A helical minibinder against a Fusarium PARP catalytic domain

The binder covered a mixed surface on its target, a PARP catalytic domain-containing protein from Fusarium. Helices and strands came together there to form a hydrophobic patch, bordered by loops and by acidic and basic side chains. The binder, an 89-residue helical protein, was varied in rounds, each starting from the best design so far, called the parent. All structures and binding outcomes described here came from computational prediction, and none was measured.

Target sequence: MEFQSQKDADIHREVYRHMKPSMIDGIELVTKNHIYRDRIEKLFVDGWRDTTKTSSIKCIYLHTQRAKELVDYLRRGEASVLFHGTQRACHVGDRDHPLRVCNNVECRLCGILRDGFKLDRAGSKGMFGPGIYTTDVSSKADKFVMNHHMRSKMHVMLLCAVLPGRSEKLYRADRERRGPSTGYQSVEGAVFAEGGALKYPEIVLYSENRVVPFGMIVYTRKGWKPL

Starting binder sequence: LSKKEQESDKRSLKKALKALENEMLANGVSSKEAKKIIKAYKKGLEKFNEYIANAKSSAERRKYRRKNLVLFFKLAVRVQDAIEEVAAQ

The predicted pose of the binder on its target:
């Protein structure tokens, strides 16, 4: 997967090269001096709102295989950057392992990195029905970050570009919903301060062409206590 | 950010913007147009940094941090579009 044109990919790479990027299989390390590093780190840290746990970022990677889709999103309109948590069943992101997207069908993280988001893989347990759930609250996305059939202190959260279009704001759960009302392109769950039912916000997409993974954050966490 | 980290970030940004300007010049974009593109980005960056500093809630601050990151991605696209426009003439 490339940028919309080879020239888009070349310019993106030139910016990365001047900032000392490293690439393996379309995944590029965001070093401490990288211009994106501070900006992505601030998003994650500012989004960590759950005080019952803490987090520490270890690595940030950009996923350049989806760069063409990212550029397309940036040209089409009002894009946003949001987090998505999912299940990892391999060691991608762990320090002592190759930085490689796996082919294990049980690894939802690598499935999304390889294939993009697929609606037929959406779970049925969301407050607004089956869909692709995103949030700007990293500690909320962390609730869905799981290491499946493997042990690691590292956790991996996806960075996504999202085209929410006109968002329909919902104040109560609607688990039978299969999409937004006519005229809307996404759903936004209202938080308590807005009179809604959510502690932390979320944006739900019901179309695969409105969300693209472009990076991942590798982190540790401590202090989580189950209720 | 510490004061040292803020100064390092400014130097890294300055280098990245210079590299983008030079890339435009090397591909035939006029100096006037290349500087206009870079200046527009810097104006937007200053605006969002001010909004972040004056944010009245966590949600508002997070909103403008997201816009700030997207602004830089849009700069890269704008640079490419300028180069392609010259190449098409």
């Amino acid at each position: 997967m490339e940028f919309q044109s080879q020239k888009d990919a070349d310019i993106h790479r030139e910016v990365y090269r001047h900032m000392k990027p490293s690439m393996i299989d379309g995944i590029e390390l965001v070093t401490k001096n990288h211009i994106y590093r501070d900006r992505i780190e601030k998003l994650f840290v500012d989004g960590w709102r759950d005080t019952t746990k803490t987090s520490s970022i270890k690595c940030i990677y950009l996923h350049t295989q989806r760069a063409k889709e990212l550029v397309d999103y940036l040209r089409r309109g009002e894009a946003s950057v949001l987090f998505h948590g999912t299940q990892r069943a391999c060691h991608v992101g762990d320090r002592d392992h190759p930085l490689r997207v796996c082919n294990n069908v049980e690894c939802r993280l690598c499935g999304i990195l390889r294939d993009g988001f697929k609606l037929d893989r959406a779970g049925s347990k969301g407050m607004f029905g089956p869909g692709i759930y995103t949030t700007d609250v990293s500690s909320k996305a962390d609730k869905f970050v799981m290491n499946h059939h493997m042990r690691s202190k590292m956790h991996v959260m996806l960075l996504c570009a999202v085209l929410p279009g006109r968002s329909e704001k919902l104040y109560r759960a609607d688990r039978e919903r299969r999409g937004p009302s006519t005229g809307y392109q996404s759903v936004e769950g209202a938080v308590f301060a807005e009179g809604g039912a959510l502690k932390y916000p979320e944006i739900v997409l019901y179309s695969e062409n409105r969300v693209v993974p472009f990076g991942m954050i590798v982190y540790t966490r401590k202090g989580w206590k189950p209720l | 950010l510490s004061k040292k980290e803020q100064e390092s970030d400014k130097r890294s940004l300055k280098k990245a913007l210079k590299a983008l300007e030079n890339e435009m010049l090397a591909n035939g974009v006029s100096s006037k147009e290349a500087k206009k593109i870079i200046k527009a980005y810097k104006k937007g960056l200053e605006k969002f940094n001010e909004y972040i500093a004056n944010a009245k809630s966590s949600a508002e601050r997070r909103k403008y941090r997201r816009k700030n990151l997207v602004l830089f991605f849009k700069l890269a696209v704008r640079v490419q579009d300028a180069i392609e426009e010259v190449a098409a003439q």

In the starting model, the binder's third helix made most of the contacts. Its L69, F72, F73 and V77 lay across target I35, Y36, V71, L74, V81 and F214, while arginines earlier in that helix met target D46 and D136. The first helix ran alongside.

Round 1 combined A16I, Y41L and K74Y, one in each binder helix, and was predicted to impair binding severely. In the parent, A16 grazed target I35, Y41 had no consistent target partner, and K74 rested against target L74. The variant could not be placed reliably on the target, so the damage could have arisen at the interface or within the binder's own fold.

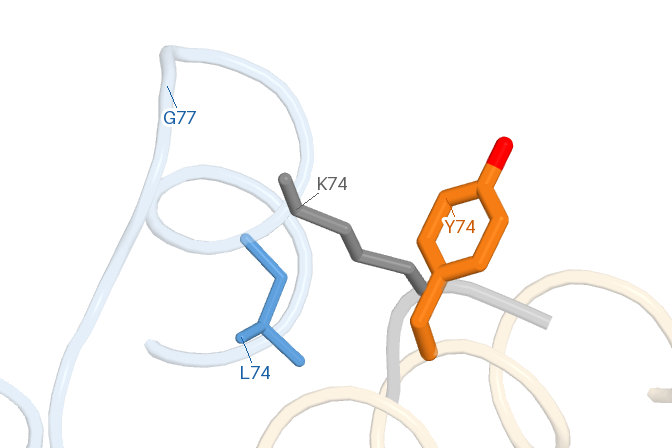
K74Y near target L74 and G77, with the old side chain in gray, the new one in orange and target residues in blue. The close-ups each come from a single predicted structure, whose polar contacts are dashed; the description keeps to bonds found in a majority of the models.

In round 2, F73I in the third helix gave a variant predicted to bind far worse. The phenylalanine had sat among target Y36, L74 and F214, and no dependable complex emerged with isoleucine. Both are hydrophobic, so shape probably mattered: isoleucine is shorter, branches next to the backbone and may not have reached as far into the patch.

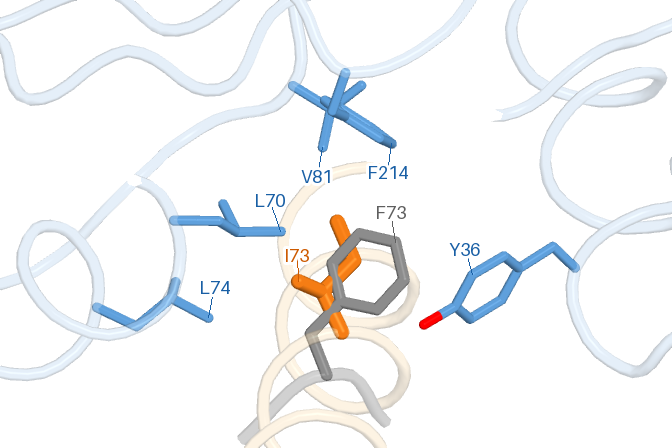
F73I among target Y36, L70, L74, V81 and F214.

Round 3 changed the neighboring position with F72R, which was predicted to be strongly deleterious. The parent's ring had covered target I35 and Y36, whereas the variant's position was uncertain. A charged guanidinium group was presumably a poor cover for these largely nonpolar side chains.

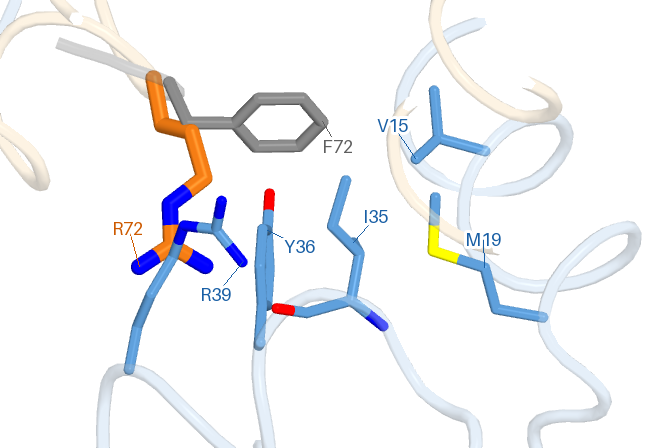
F72R, laid onto the parent's pose, beside target I35, Y36 and R39.

R66K, in round 4, was predicted to weaken binding greatly. From the third helix, R66 had touched target L43 and L82, donated a hydrogen bond to target S80 and formed a salt bridge with target D136. Lysine kept the charge but gave no well-defined complex. This suggested that the site needed arginine's broad, flat end group, which can engage several partners at once.

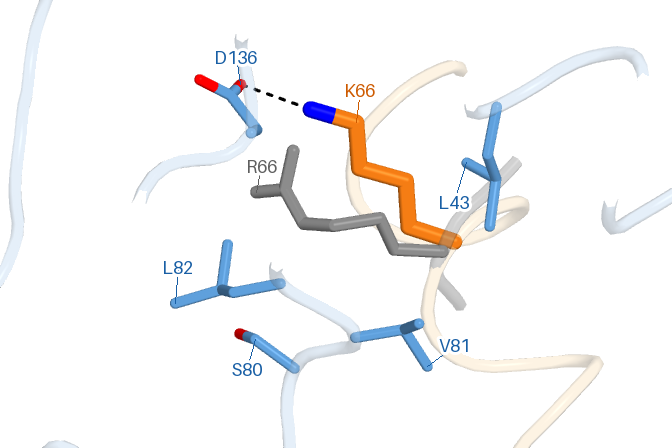
R66K with target L43, S80, L82 and D136.

Round 5 tried R65Y, one residue earlier, and was predicted to be neutral. The arginine had paired with target D46 but also lay near the like charge of target K42. In a shifted pose, tyrosine leaned against target K42, L43 and D46. Added packing and reduced repulsion may have offset the lost salt bridge, and the parent was retained.

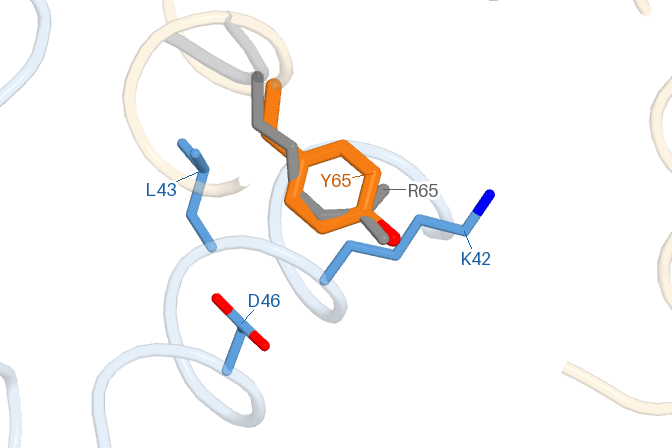
R65Y beside target K42, L43 and D46.

Q80Y, near the far end of the third helix, left predicted binding about the same in round 6. Glutamine had only brushed target S5, and tyrosine found no lasting partner. The pose moved and binder V77 lost contact with target R75, apparently at little cost.

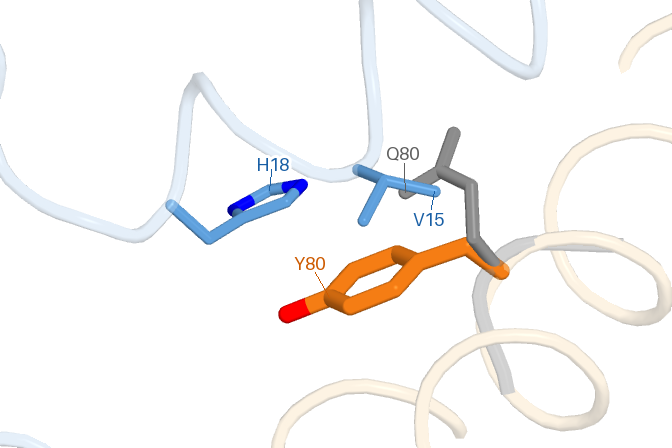
Q80Y near target V15 and H18, with the parent laid onto the new pose.

Round 7 brought together L1Q, R62K and F72R, and the variant was predicted to bind much worse. In the parent, the terminal L1 touched target K42, R62 formed a salt bridge with target D136, and F72 covered target I35 and Y36. No trustworthy arrangement was found for the variant. F72R had been very damaging alone, so little could be inferred about the other two substitutions.

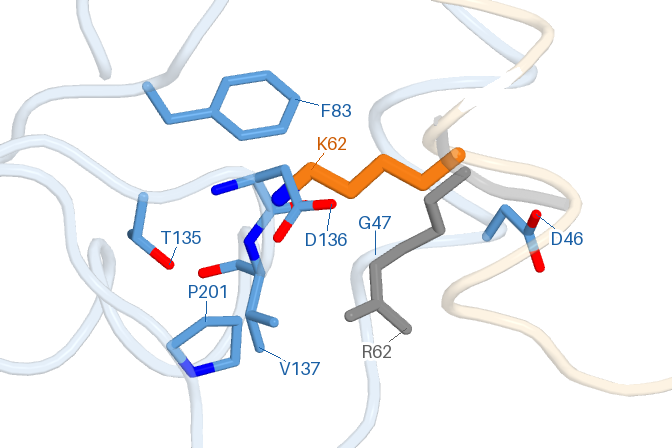
R62K, laid onto the parent's pose, near target D46, D136 and V137.

In round 8, S8E, R62K and R66V were together predicted to impair binding sharply. S8, in the first helix, had no regular target contact, but both arginines had paired with target D136. The new contacts could not be resolved. Valine offers neither the charge nor the hydrogen bonding of R66, and that loss could have sufficed, although the round did not isolate it.

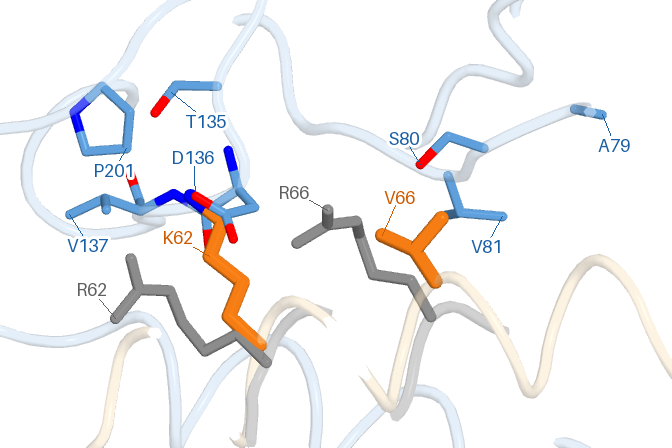
R66V and R62K, laid onto the parent's pose, with target S80, V81 and D136.

Round 9 combined R66W, V79F and Q80W in the third helix and was predicted to be highly deleterious. V79 and Q80 had made little or no target contact, while R66 had engaged target S80 and D136. The variant had no settled placement. Removal of R66 was again a likely cause, though crowding by the added rings could not be excluded.

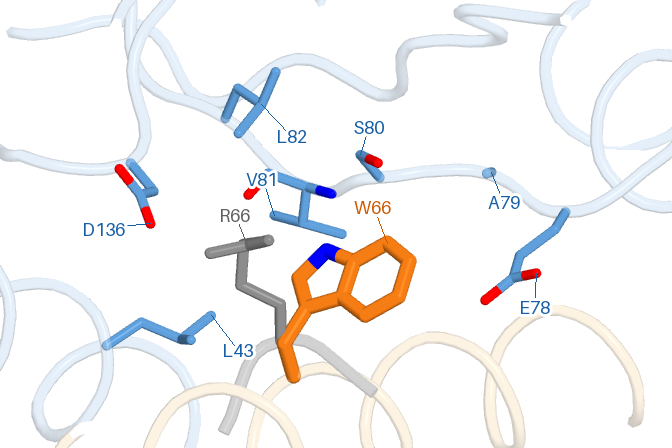
R66W among target L43, S80, L82 and D136.

With F72W, round 10 produced no appreciable change in predicted binding. Tryptophan covered target I35 and Y36 as phenylalanine had, and added a hydrogen bond to that tyrosine. The position apparently had room for a larger ring but gained nothing from it, so the starting design remained the parent.

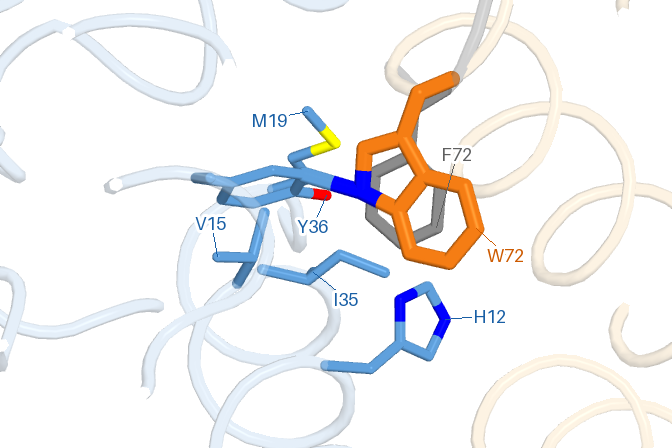
F72W beside target M19, I35 and Y36.

Round 11 introduced F73M, which was predicted to improve binding. Methionine kept the contacts with target Y36, L74 and F214 and also reached target L70 as the pose shifted. Its long, flexible, unbranched side chain may have fitted the patch more closely than either a rigid ring or the shorter isoleucine. This variant became the parent.

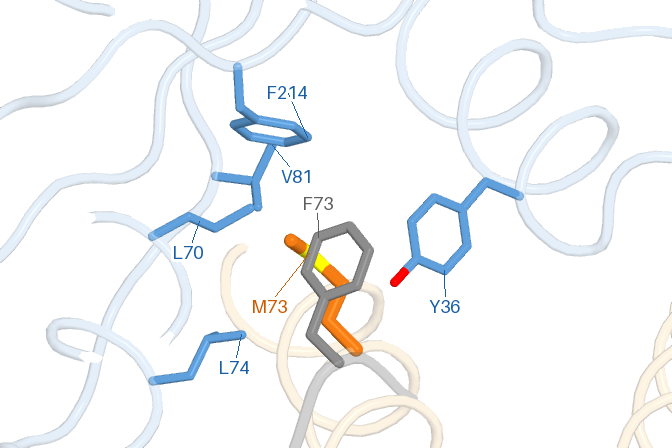
F73M among target Y36, L70, L74, V81 and F214.

Round 12 added L69F, F72L and D81E, all in the third helix, and the result was predicted to bind better. L69 had touched target V81, whereas F69, in an adjusted pose, spanned target Y36, R39, I40, L43, V81 and F214. L72 kept the contacts that F72 made in this parent, with target I35, Y36 and R39. E81 preserved the salt bridge to target R75 and also lay against it. Fuller packing at position 69 was a plausible explanation, but no substitution was tested alone. All three were carried forward.

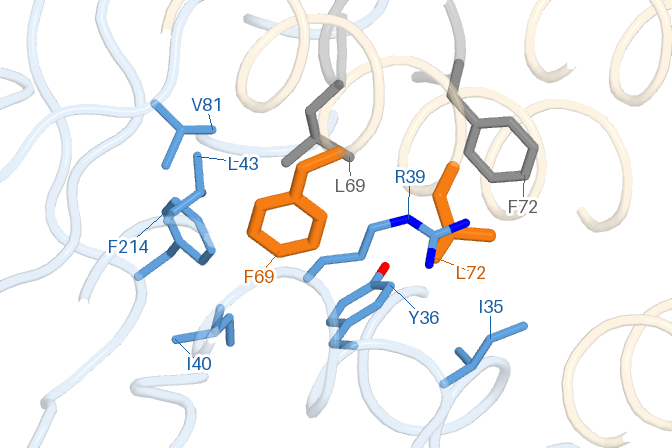
L69F and F72L with target I35, Y36, R39, I40, L43, V81 and F214.

S12E, in the first helix, was predicted to be neutral in round 13. Serine had only skimmed target K7 and I11 in this parent, and glutamate made no persistent contact, even with that lysine nearby. The new charge probably stayed in solvent, and serine was kept.

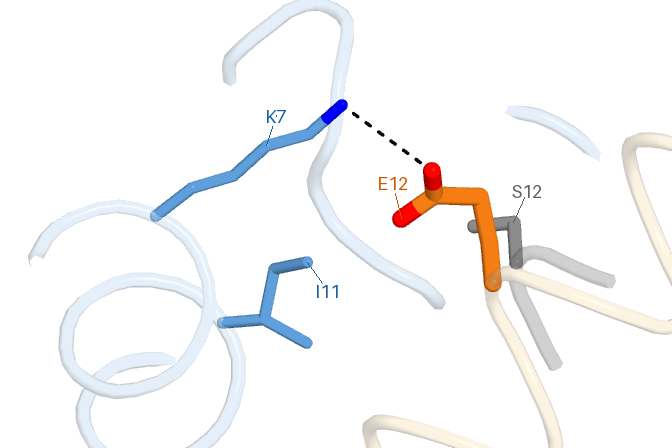
S12E near target K7 and I11.

Round 14 tested F69Y, L72D and M73Y, a set predicted to impair binding drastically. All three parent residues had touched target Y36, and F69 and M73 also met target F214. The variant yielded no credible complex. Burying two hydroxyl groups and a carboxylate on a nonpolar patch would be expected to carry a heavy cost in lost hydration, although their separate effects were unknown.

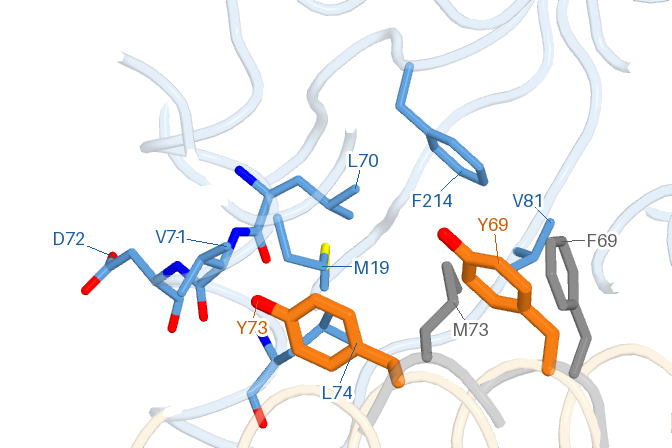
F69Y and M73Y, laid onto the parent's pose, near target L70, L74, V81 and F214.

In round 15, the L20I variant was predicted to bind about as well as the parent and was set aside. Leucine, in the first helix, had rested on target V15 and Y16, while isoleucine made only glancing contact with target I35. The leucine's contacts therefore seemed to contribute little.

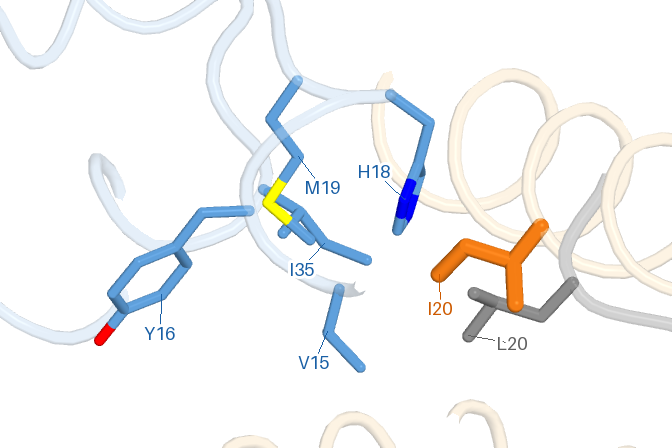
L20I near target V15, Y16 and I35.

Round 16 tried N22S in the same helix, with essentially no predicted effect on binding. Asparagine had scarcely reached target E2, and serine had no stable partner. Binder E23 also lost its contacts with target H12 and Y16, which suggested that this edge of the interface was dispensable. The parent stayed as it was.

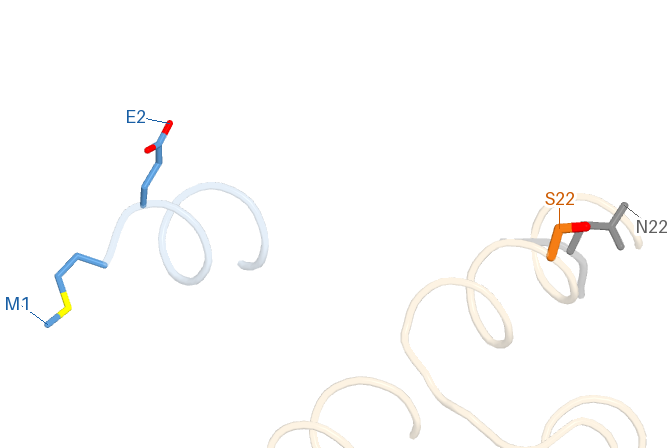
N22S near target M1 and E2.

N68I, in the third helix, was predicted to be beneficial in round 17 and was kept. Both side chains lay against target R39, but isoleucine may have better suited the nonpolar stem of that arginine. The pose also shifted: binder S8 and D9 gained polar contacts with target K42, and binder S12 formed a hydrogen bond with target D38, while binder E23 left target H12 and Y16. The gain could have come from local packing or from this resettling of the first helix.

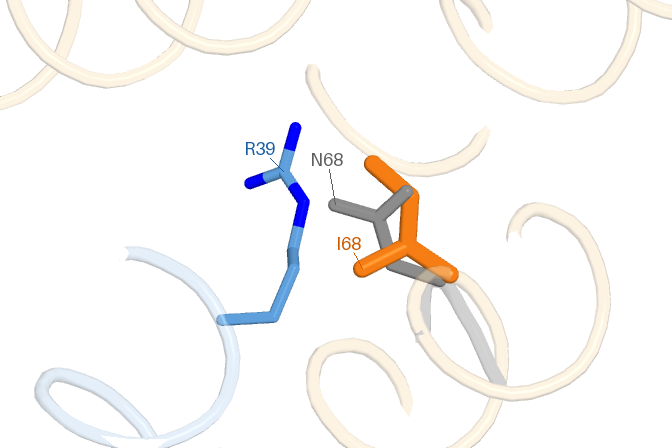
N68I beside target R39.

The best design overall carried N68I, L69F, F72L, F73M and D81E. It was predicted to bind far better than the starting design, and its interface was modelled with confidence.

Final binder sequence: LSKKEQESDKRSLKKALKALENEMLANGVSSKEAKKIIKAYKKGLEKFNEYIANAKSSAERRKYRRKIFVLLMKLAVRVQEAIEEVAAQ

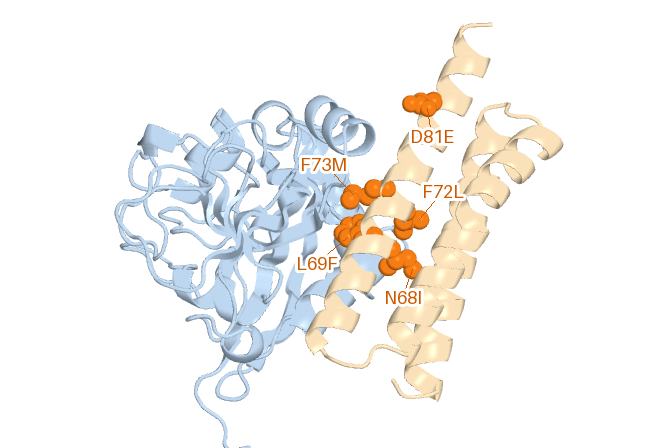
The final complex, with the target in pale blue, the binder in pale orange and the side chains that differ from the start as orange spheres.

Against this target, the predictions favored a helix presenting nonpolar side chains at binder positions 68, 69, 72 and 73 to the surface around target Y36, R39, L74, V81 and F214. Isoleucine outranked asparagine at 68, and methionine outranked phenylalanine at 73. Position 72 accepted phenylalanine or tryptophan, and leucine served there in the favorable combination with phenylalanine at 69 and glutamate at 81, opposite target R75. Beside this core, the predictions favored arginine at 66 to engage target S80 and D136. Arginine at 62 also paired with target D136, though its importance was never isolated.

The predictions argued against isoleucine at 73, arginine at 72, a cluster of polar groups across the hydrophobic core, and every replacement tried for binder R66, even lysine. The single substitutions at binder positions 12, 20, 22, 65 and 80 made little predicted difference, suggesting more freedom at the rim of the interface than at its center.